# Fitting a nanobody to a greasy patch among charges

How do you cover an oily surface without stranding the charges around it? That is the problem at this helical site on proteasome assembly chaperone 3 from Nitrososphaerota. Burying hydrocarbon is favorable, but charged groups that lose their water need new partners.

Target sequence: MTDKLVDEILSLNDELFHLSILKYTNGYLVSVSEGKEPTLGSISLSLKQSNLVNTTIITPSLFSPMVPQLVSELASESSNGIGISSVYLTKDLKPDTVISIIETIKSHLKKL

Starting nanobody: EVQLVESGGGLVQAGGSLRLSCVASGITVSTAPIAWYRQPPGNERDWVATIYERYELYADSVKGRFTVSRDNAKNTLYLQMNSLEPEDTATYYCWDIKRKIWGQGTLVTVSS

In silico complex, binder last:
Amino acid sequence: MTDKLVDEILSLNDELFHLSILKYTNGYLVSVSEGKEPTLGSISLSLKQSNLVNTTIITPSLFSPMVPQLVSELASESSNGIGISSVYLTKDLKPDTVISIIETIKSHLKKL
Amino acid sequence: EVQLVESGGGLVQAGGSLRLSCVASGITVSTAPIAWYRQPPGNERDWVATIYERYELYADSVKGRFTVSRDNAKNTLYLQMNSLEPEDTATYYCWDIKRKIWGQGTLVTVSS
């Protein structure tokens, strides 16, 4: 399997985010961090079983708690397998920023 | 051409209810990230509610009183507003987050 890696800085609504995506044969590991540096944050795990995605919150988020869940679910759906997210935030995100992050991840996952 | 058309606004007494509609054309509401915003008289537009993926998101000021939903067959986004207060008086807009397109708005006036 080729080593496909996303590792970039996103500038969204005057805020910076570090985005990392690692591809595995059976899934994706997706990391989103406020700022330029990759930082571990809230962790969620999603598994696609048949036509259903089941999500487990491993470390709940104090801020924008839907984001780690959305990211792991997207990773699981896109790989038809395992999705793991790590999302580091120090404050709640505006809805536009949340959606821009998720749509950016979707765009990358379609290319990988 | 993408268009968003809001309707259902009007005059209502405090404690009352209204349901706003946002009919989309040129896009599909089931896949487009569309949000409700409002602009009180003399003020800037504030985010109200968004439905995105399987999550409903609400501003703190409307949580528990407003419900966002959609009807994919009618390509329509709804905002159910209950327990209305005079502070809810505003022009309500749909916003296509990805395409940066506003609807024309529908006026809601809540009298005491």
């Amino acid at each position: 399997m080729t080593d496909k890696l996303v590792d970039e800085i996103l500038s969204l609504n005057d805020e910076l985010f570090h985005l990392s995506i690692l591809k595995y044969t059976n899934g994706y590991l997706v990391s989103v961090s406020e700022g330029k540096e990759p930082t571990l944050g809230s962790i969620s795990l999603s598994l696609k079983q048949s036509n259903l995605v089941n999500t487990t919150i491993i470390t709940p988020s104090l801020f924008s708690p839907m984001v780690p869940q959305l990211v792991s679910e997207l990773a699981s759906e896109s790989s038809n397998g395992i999705g793991i997210s790590s999302v580091y935030l120090t404050k709640d995100l505006k809805p536009d920023t949340v959606i821009s992050i998720i749509e950016t991840i979707k765009s990358h996952l379609k290319k990988l | 051409e993408v268009q968003l058309v809001e309707s259902g606004g009007g005059l209502v007494q405090a404690g009352g209810s209204l349901r706003l509609s946002c009919v989309a054309s040129g896009i599909t509401v089931s896949t487009a990230p569309i949000a409700w915003y409002r602009q009180p008289p003399g003020n800037e537009r504030d985010w109200v509610a968004t439905i995105y993926e399987r999550y409903e998101l609400y501003a703190d000021s409307v949580k528990g009183r407003f419900t966002v939903s959609r009807d994919n067959a009618k390509n329509t986004l709804y905002l159910q507003m209950n327990s209305l207060e005079p502070e809810d008086t505003a022009t309500y807009y749909c916003w296509d987050i990805k395409r940066k397109i506003w609807g024309q708005g529908t006026l809601v006036t809540v009298s005491s």

The structures and binding effects described here all come from computation, and none has been measured. Residues are numbered sequentially along each chain, not by an antibody scheme. Each round mutates the nanobody's working design, the best so far, and is judged against it. The contacts named for a mutated residue are on the target.

## 1. Tyr55 to His

Problem: Tyr55, in CDR2, rests against the target's Met66 and Leu70 and hydrogen-bonds to Gln69. What does histidine do here?

Solution: The variant is predicted to bind more weakly, and the model cannot place it reliably. A smaller, more polar ring probably covers those greasy side chains less well.

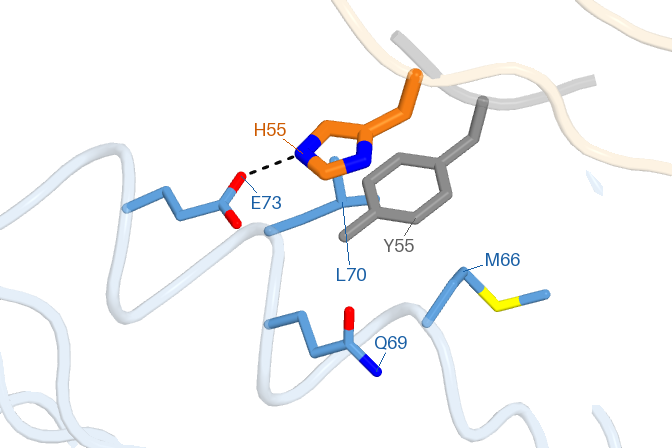
Tyr55 to His near target Met66, Gln69 and Leu70, with the old side chain gray, the new one orange and target residues blue. In every panel, a dashed line is a polar contact in that particular model; the text counts only contacts that most of the models share.

## 2. Tyr52 to Phe, Tyr55 to Phe, Ile97 to Val

Problem: Tyr52 contacts Leu70, Ile99 and Ile102 and hydrogen-bonds to Glu103. Tyr55 covers Met66 and Leu70, and Ile97 meets Asp96 and Ile99. What follows from trimming all three?

Solution: The set is predicted to be neutral and is not kept. Phe52 retains Ile99 and Ile102, Phe55 retains Leu70, and Val97 keeps both partners. Both tyrosine hydrogen bonds vanish, so the rings may matter more than the hydroxyls, though gains and losses could be cancelling.

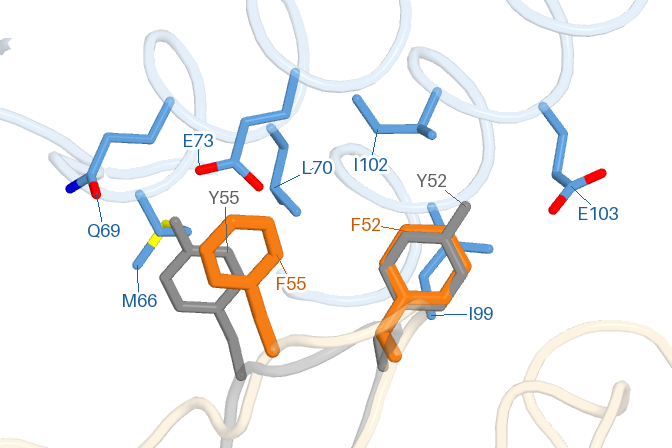
Tyr52 to Phe and Tyr55 to Phe beside target Met66, Leu70, Ile99 and Glu103.

## 3. Ala32 to Lys, Pro33 to Thr, Leu57 to Phe

Problem: In CDR1, Ala32 has no lasting contact and Pro33 touches Ile99. Leu57, in CDR2, only grazes Met66. How does this trio fare?

Solution: It is predicted to strengthen binding and becomes the working design. Thr33 reaches Glu103 as well as Ile99, Phe57 lies against Met66 and Pro95, and Lys32 finds no steady partner. Wider coverage is a plausible cause, but no single mutation can take the credit.

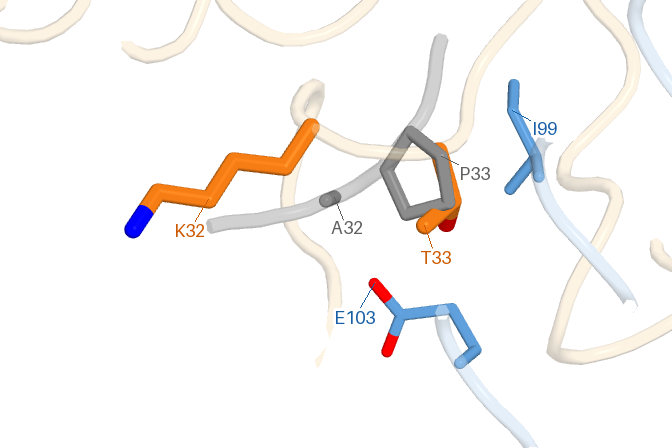
Pro33 to Thr and Ala32 to Lys, with target Ile99 and Glu103.

## 4. Phe57 to Tyr

Problem: Phe57 sits against Met66 and Pro95. What does an added hydroxyl change?

Solution: The modelled interface deteriorates. Tyr57 has the same partners, so contacts do not explain the loss; perhaps the hydroxyl sheds water without compensation.

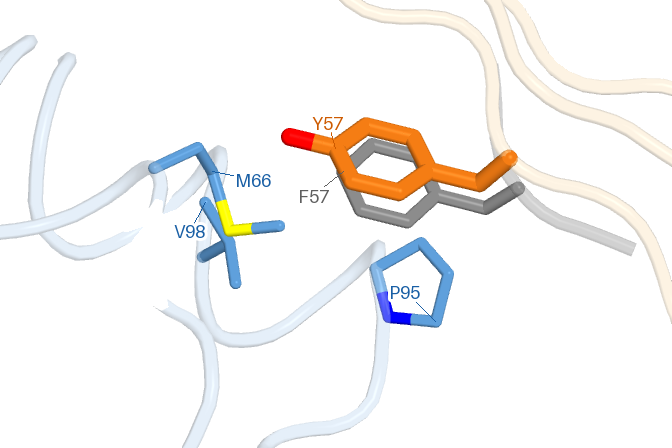
Phe57 to Tyr near target Met66, Pro95 and Val98.

## 5. Tyr55 to Val

Problem: Tyr55 spans Met66, Leu70 and Gln69. Can a small hydrophobic residue do its job?

Solution: The variant is far less likely to bind, by the model, and has no dependable placement. With histidine also disfavored and phenylalanine tolerated in combination, this position seems to need a broad, nonpolar ring.

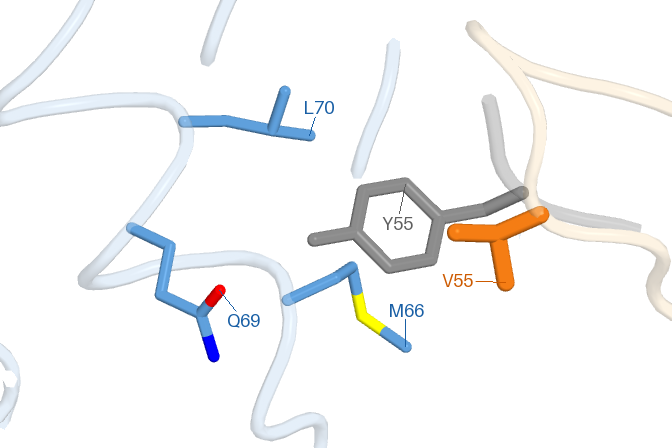
Tyr55 to Val, overlaid on the earlier pose, with target Met66, Gln69 and Leu70.

## 6. Lys32 to Ala, Thr33 to Pro, Phe57 to Met

Problem: Lys32 has no steady partner, Thr33 touches Ile99 and Glu103, and Phe57 touches Met66 and Pro95. What happens when the first two revert and the ring becomes a flexible chain?

Solution: The changes are predicted to weaken binding. Pro33 keeps only Ile99, while Ala32 and Met57 make no lasting contact. A salt bridge from the binder's Lys98 to target Glu103 also disappears. Any of these losses could contribute.

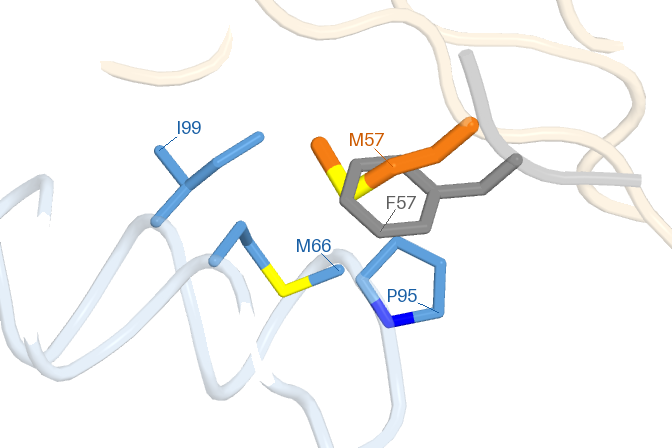
Phe57 to Met near target Met66, Pro95 and Ile99.

## 7. Thr33 to Ala

Problem: Thr33 lies against Ile99 and Glu103. Is a methyl group enough?

Solution: The mutation is predicted to be strongly deleterious, leaving the docking uncertain. Threonine and proline both offer more bulk, so alanine may leave a gap over Ile99.

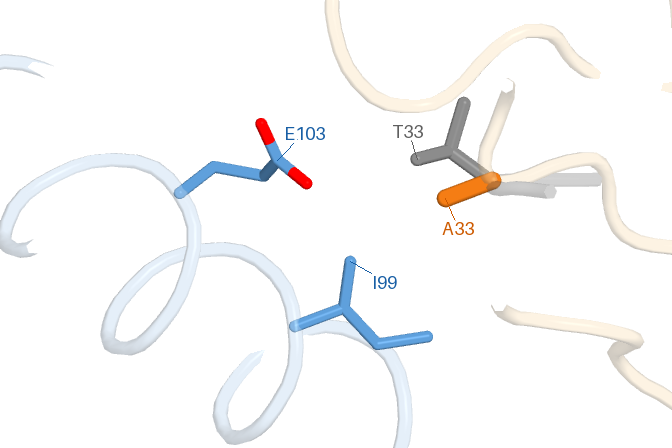
Thr33 to Ala beside target Ile99 and Glu103.

## 8. Thr33 to Arg, Tyr52 to His, Phe57 to Val

Problem: Thr33 and Tyr52 share Ile99 and Glu103, and Phe57 covers Met66 and Pro95. What comes of resizing all three?

Solution: The variant is predicted to bind much more weakly, with no trustworthy arrangement. Arginine may crowd the site while the smaller residues uncover hydrophobic surface, but their effects cannot be separated.

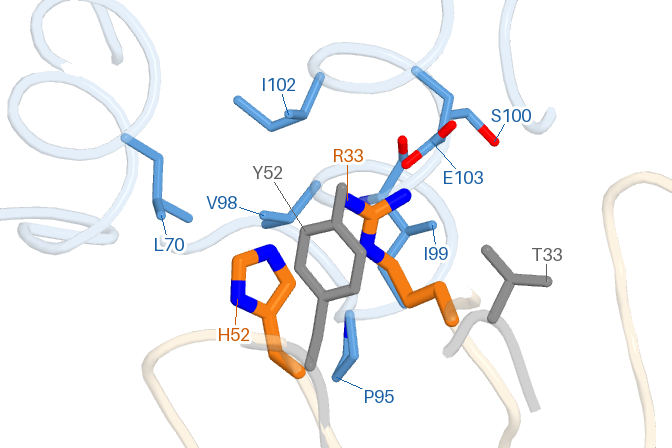
Tyr52 to His and Thr33 to Arg, overlaid on the earlier pose, with target Leu70, Ile99, Ile102 and Glu103.

## 9. Tyr52 to Ser, Arg54 to Asn, Tyr55 to Trp

Problem: The two tyrosines flank Leu70, while Arg54 hydrogen-bonds to Gln69 and forms a salt bridge with Glu73. How does a reshaped CDR2 behave?

Solution: The modelled interface deteriorates sharply, and its geometry is unresolved. Losing a ring and a charge could explain this, so tryptophan itself cannot be judged.

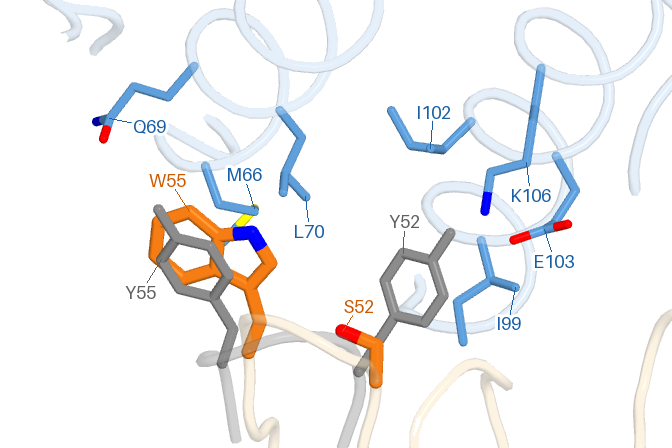
Tyr52 to Ser and Tyr55 to Trp, overlaid on the earlier pose, with target Met66, Leu70, Ile99 and Ile102.

## 10. Tyr55 to His, Trp95 to Asn, Lys98 to Arg

Problem: Tyr55 covers Met66 and Leu70. In CDR3, Trp95 brushes Asp96 and Lys98 pairs with Glu103. What do these polar replacements bring?

Solution: They are predicted to weaken binding greatly, and no convincing complex emerges. His55 was unfavorable alone in round 1; the share of the other two is unknown.

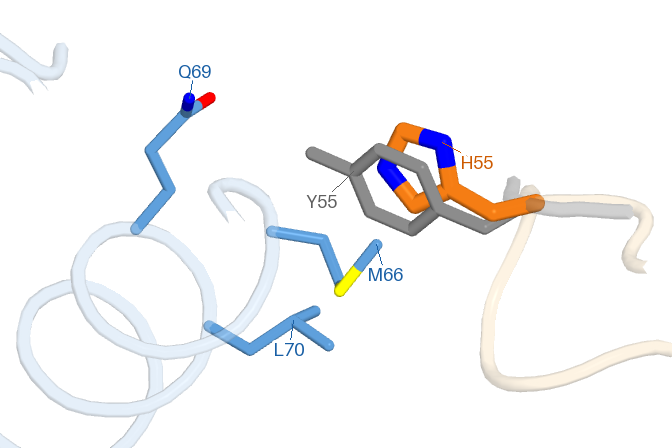
Tyr55 to His, overlaid on the earlier pose, with target Met66, Gln69 and Leu70.

## 11. Lys32 to Ala, Ile34 to Leu, Glu56 to Leu

Problem: None of these residues touches the target steadily. Does changing them matter?

Solution: The variant is predicted to bind more weakly. The replacements make no steady contact either, but other binder residues shift. Thr33 loses Glu103, Tyr52 loses Leu70, and Tyr37 loses its hydrogen bond to Asp96. Tyr52 gains a hydrogen bond to Lys106 and Arg54 a salt bridge to Glu77, while Glu53 nears the like-charged Glu103. The mutations may act by repositioning the loops.

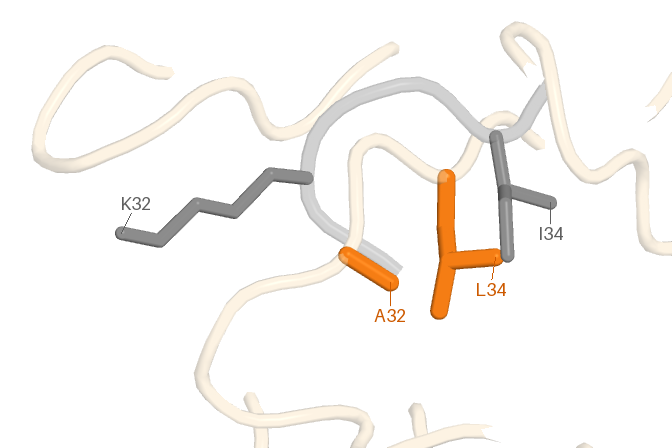
Lys32 to Ala and Ile34 to Leu, with no target residue close enough to draw.

## 12. Tyr52 to Lys

Problem: Tyr52 contacts Leu70, Ile99 and Ile102 and hydrogen-bonds to Glu103. What does a positive charge do beside that acid?

Solution: Binding becomes far less likely, by the model, with no settled placement. A possible salt bridge probably cannot repay losing the ring and putting charge among hydrocarbons.

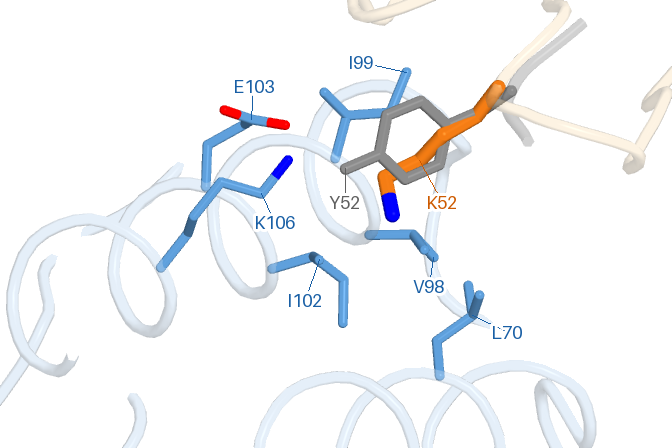
Tyr52 to Lys, overlaid on the earlier pose, with target Leu70, Ile99, Ile102 and Glu103.

## 13. Thr33 to Arg, Tyr52 to Phe, Arg54 to His

Problem: Thr33 and Tyr52 meet Ile99 and Glu103, and Arg54 engages Gln69 and Glu73. What if the arginine moves to CDR1 and the hydroxyl goes?

Solution: The set is predicted to be highly deleterious, and the docking is unreliable. Phe52 was tolerated in round 2, so suspicion falls more on crowding by Arg33 or the loss of Arg54.

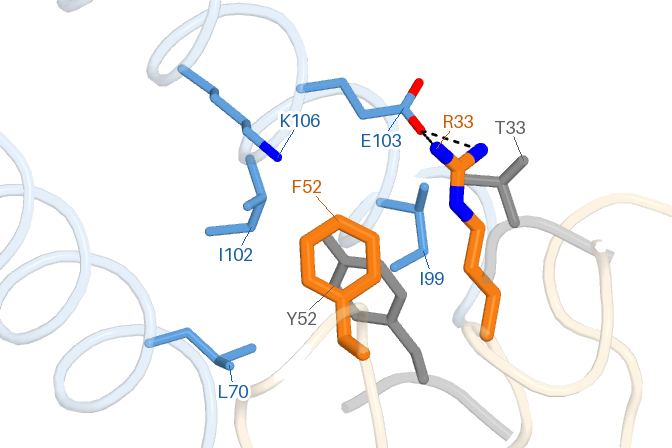
Tyr52 to Phe and Thr33 to Arg near target Leu70, Ile99, Ile102 and Glu103.

## 14. Thr50 to Ser, Glu53 to Phe, Arg54 to Ile

Problem: Thr50 touches Pro95, Glu53 touches Leu70, and Arg54 engages Gln69 and Glu73. How does a greasier CDR2 fare?

Solution: It is predicted to bind far more weakly and cannot be placed with confidence. Isoleucine cannot pair with Glu73, which may be part of the cost.

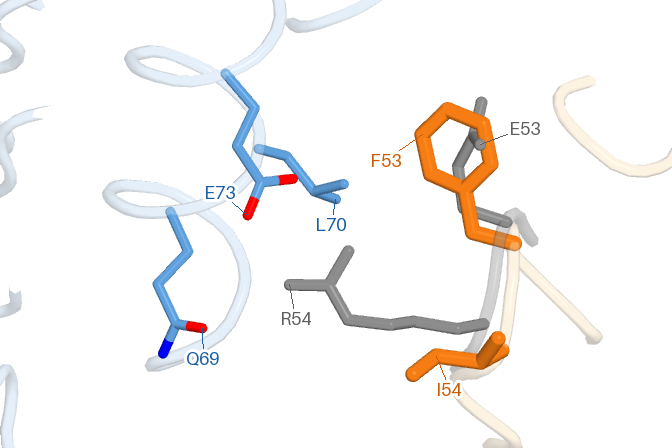
Glu53 to Phe and Arg54 to Ile, overlaid on the earlier pose, with target Gln69, Leu70 and Glu73.

## 15. Thr50 to Ser

Problem: Thr50 rests against Pro95. What does removing just its methyl do?

Solution: The mutation is predicted to be beneficial and joins the working design. Ser50 only skims Pro95 and Asp96, so contacts offer no clear explanation, though the extra room may ease the fit. Round 14's loss therefore probably came from positions 53 and 54.

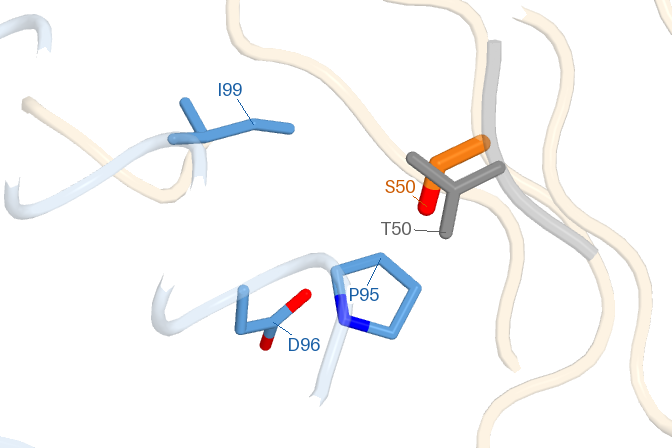
Thr50 to Ser near target Pro95, Asp96 and Ile99.

## 16. Ile97 to Val

Problem: Ile97 meets Asp96 and Ile99. What happens when it alone is shortened?

Solution: The modelled interface improves, and the mutation is kept. Val97 retains both partners, and the binder's Trp95 regains a hydrogen bond to target Asp96 that the starting design had. The shorter side chain may let CDR3 settle closer.

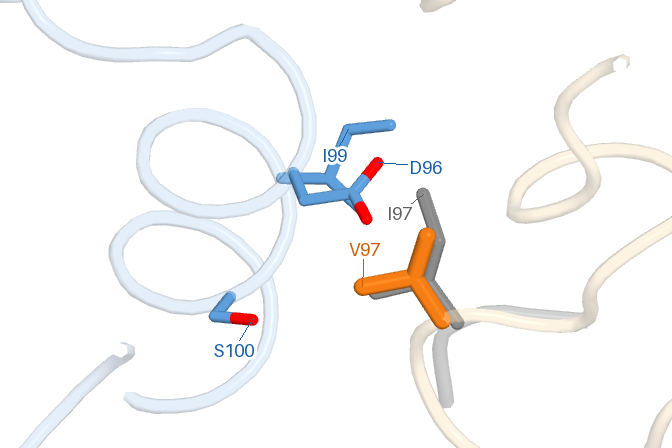
Ile97 to Val beside target Asp96, Ile99 and Ser100.

## 17. Thr33 to Ile, Tyr55 to Val, Lys98 to His

Problem: Thr33 touches Ile99 and Glu103, Tyr55 covers Met66 and Leu70, and Lys98 pairs with Glu103. What do these three replacements do?

Solution: They are predicted to weaken binding severely, leaving no credible docking. Val55 was very costly alone and could suffice here, and histidine probably forfeits the salt bridge.

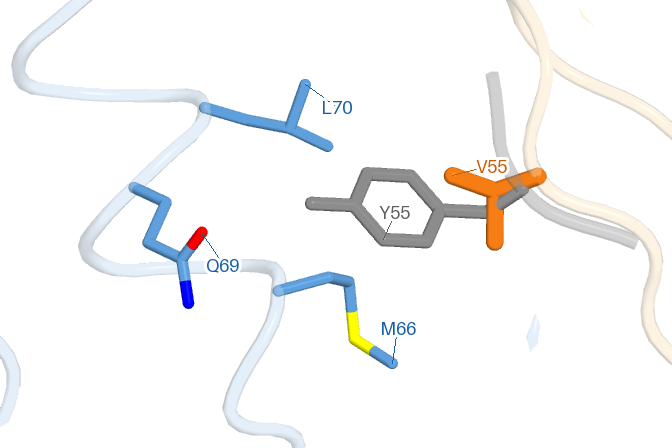
Tyr55 to Val, overlaid on the earlier pose, with target Met66, Gln69 and Leu70.

## What this target asks of a binder

The best design comes from round 16 and differs from the start at Lys32, Thr33, Ser50, Phe57 and Val97. It is predicted to bind far more tightly than the starting nanobody, with moderate confidence in its interface.

Final sequence: EVQLVESGGGLVQAGGSLRLSCVASGITVSTKTIAWYRQPPGNERDWVASIYERYEFYADSVKGRFTVSRDNAKNTLYLQMNSLEPEDTATYYCWDVKRKIWGQGTLVTVSS

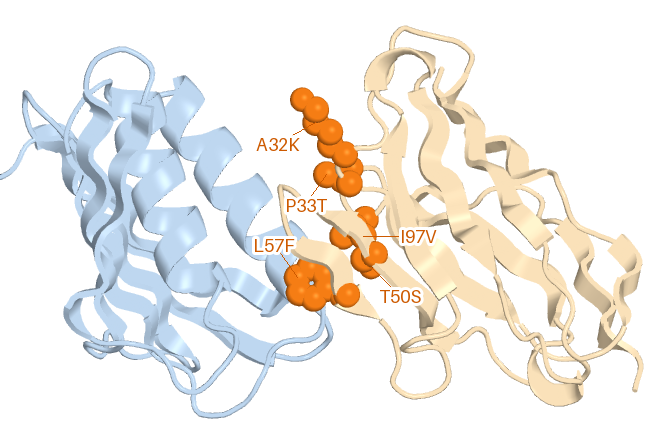
The final complex, with the target pale blue, the binder pale orange and side chains that differ from the start as orange spheres.

The predictions favor three aromatic rings from the binder's CDR2: Tyr52 over the target's Leu70, Ile99 and Ile102, Tyr55 over Met66 and Leu70, and Phe57 over Met66 and Pro95. Beside them, they favor compact side chains: Thr33 and Val97 at Ile99, and Ser50 near Pro95.

In the modelled complex, polar partners meet the target's charges. The binder's Arg54 pairs with Glu73, Lys98 with Glu103 and Glu53 with Lys106, while Tyr37 and Trp95 hydrogen-bond to Asp96. None of these five was mutated alone, so their individual worth is uncertain.

The predictions argue against histidine or valine at binder position 55, lysine at 52, tyrosine at 57 and alanine at 33. They also suggest caution in removing Arg54 or in changing loop residues that never touch the target.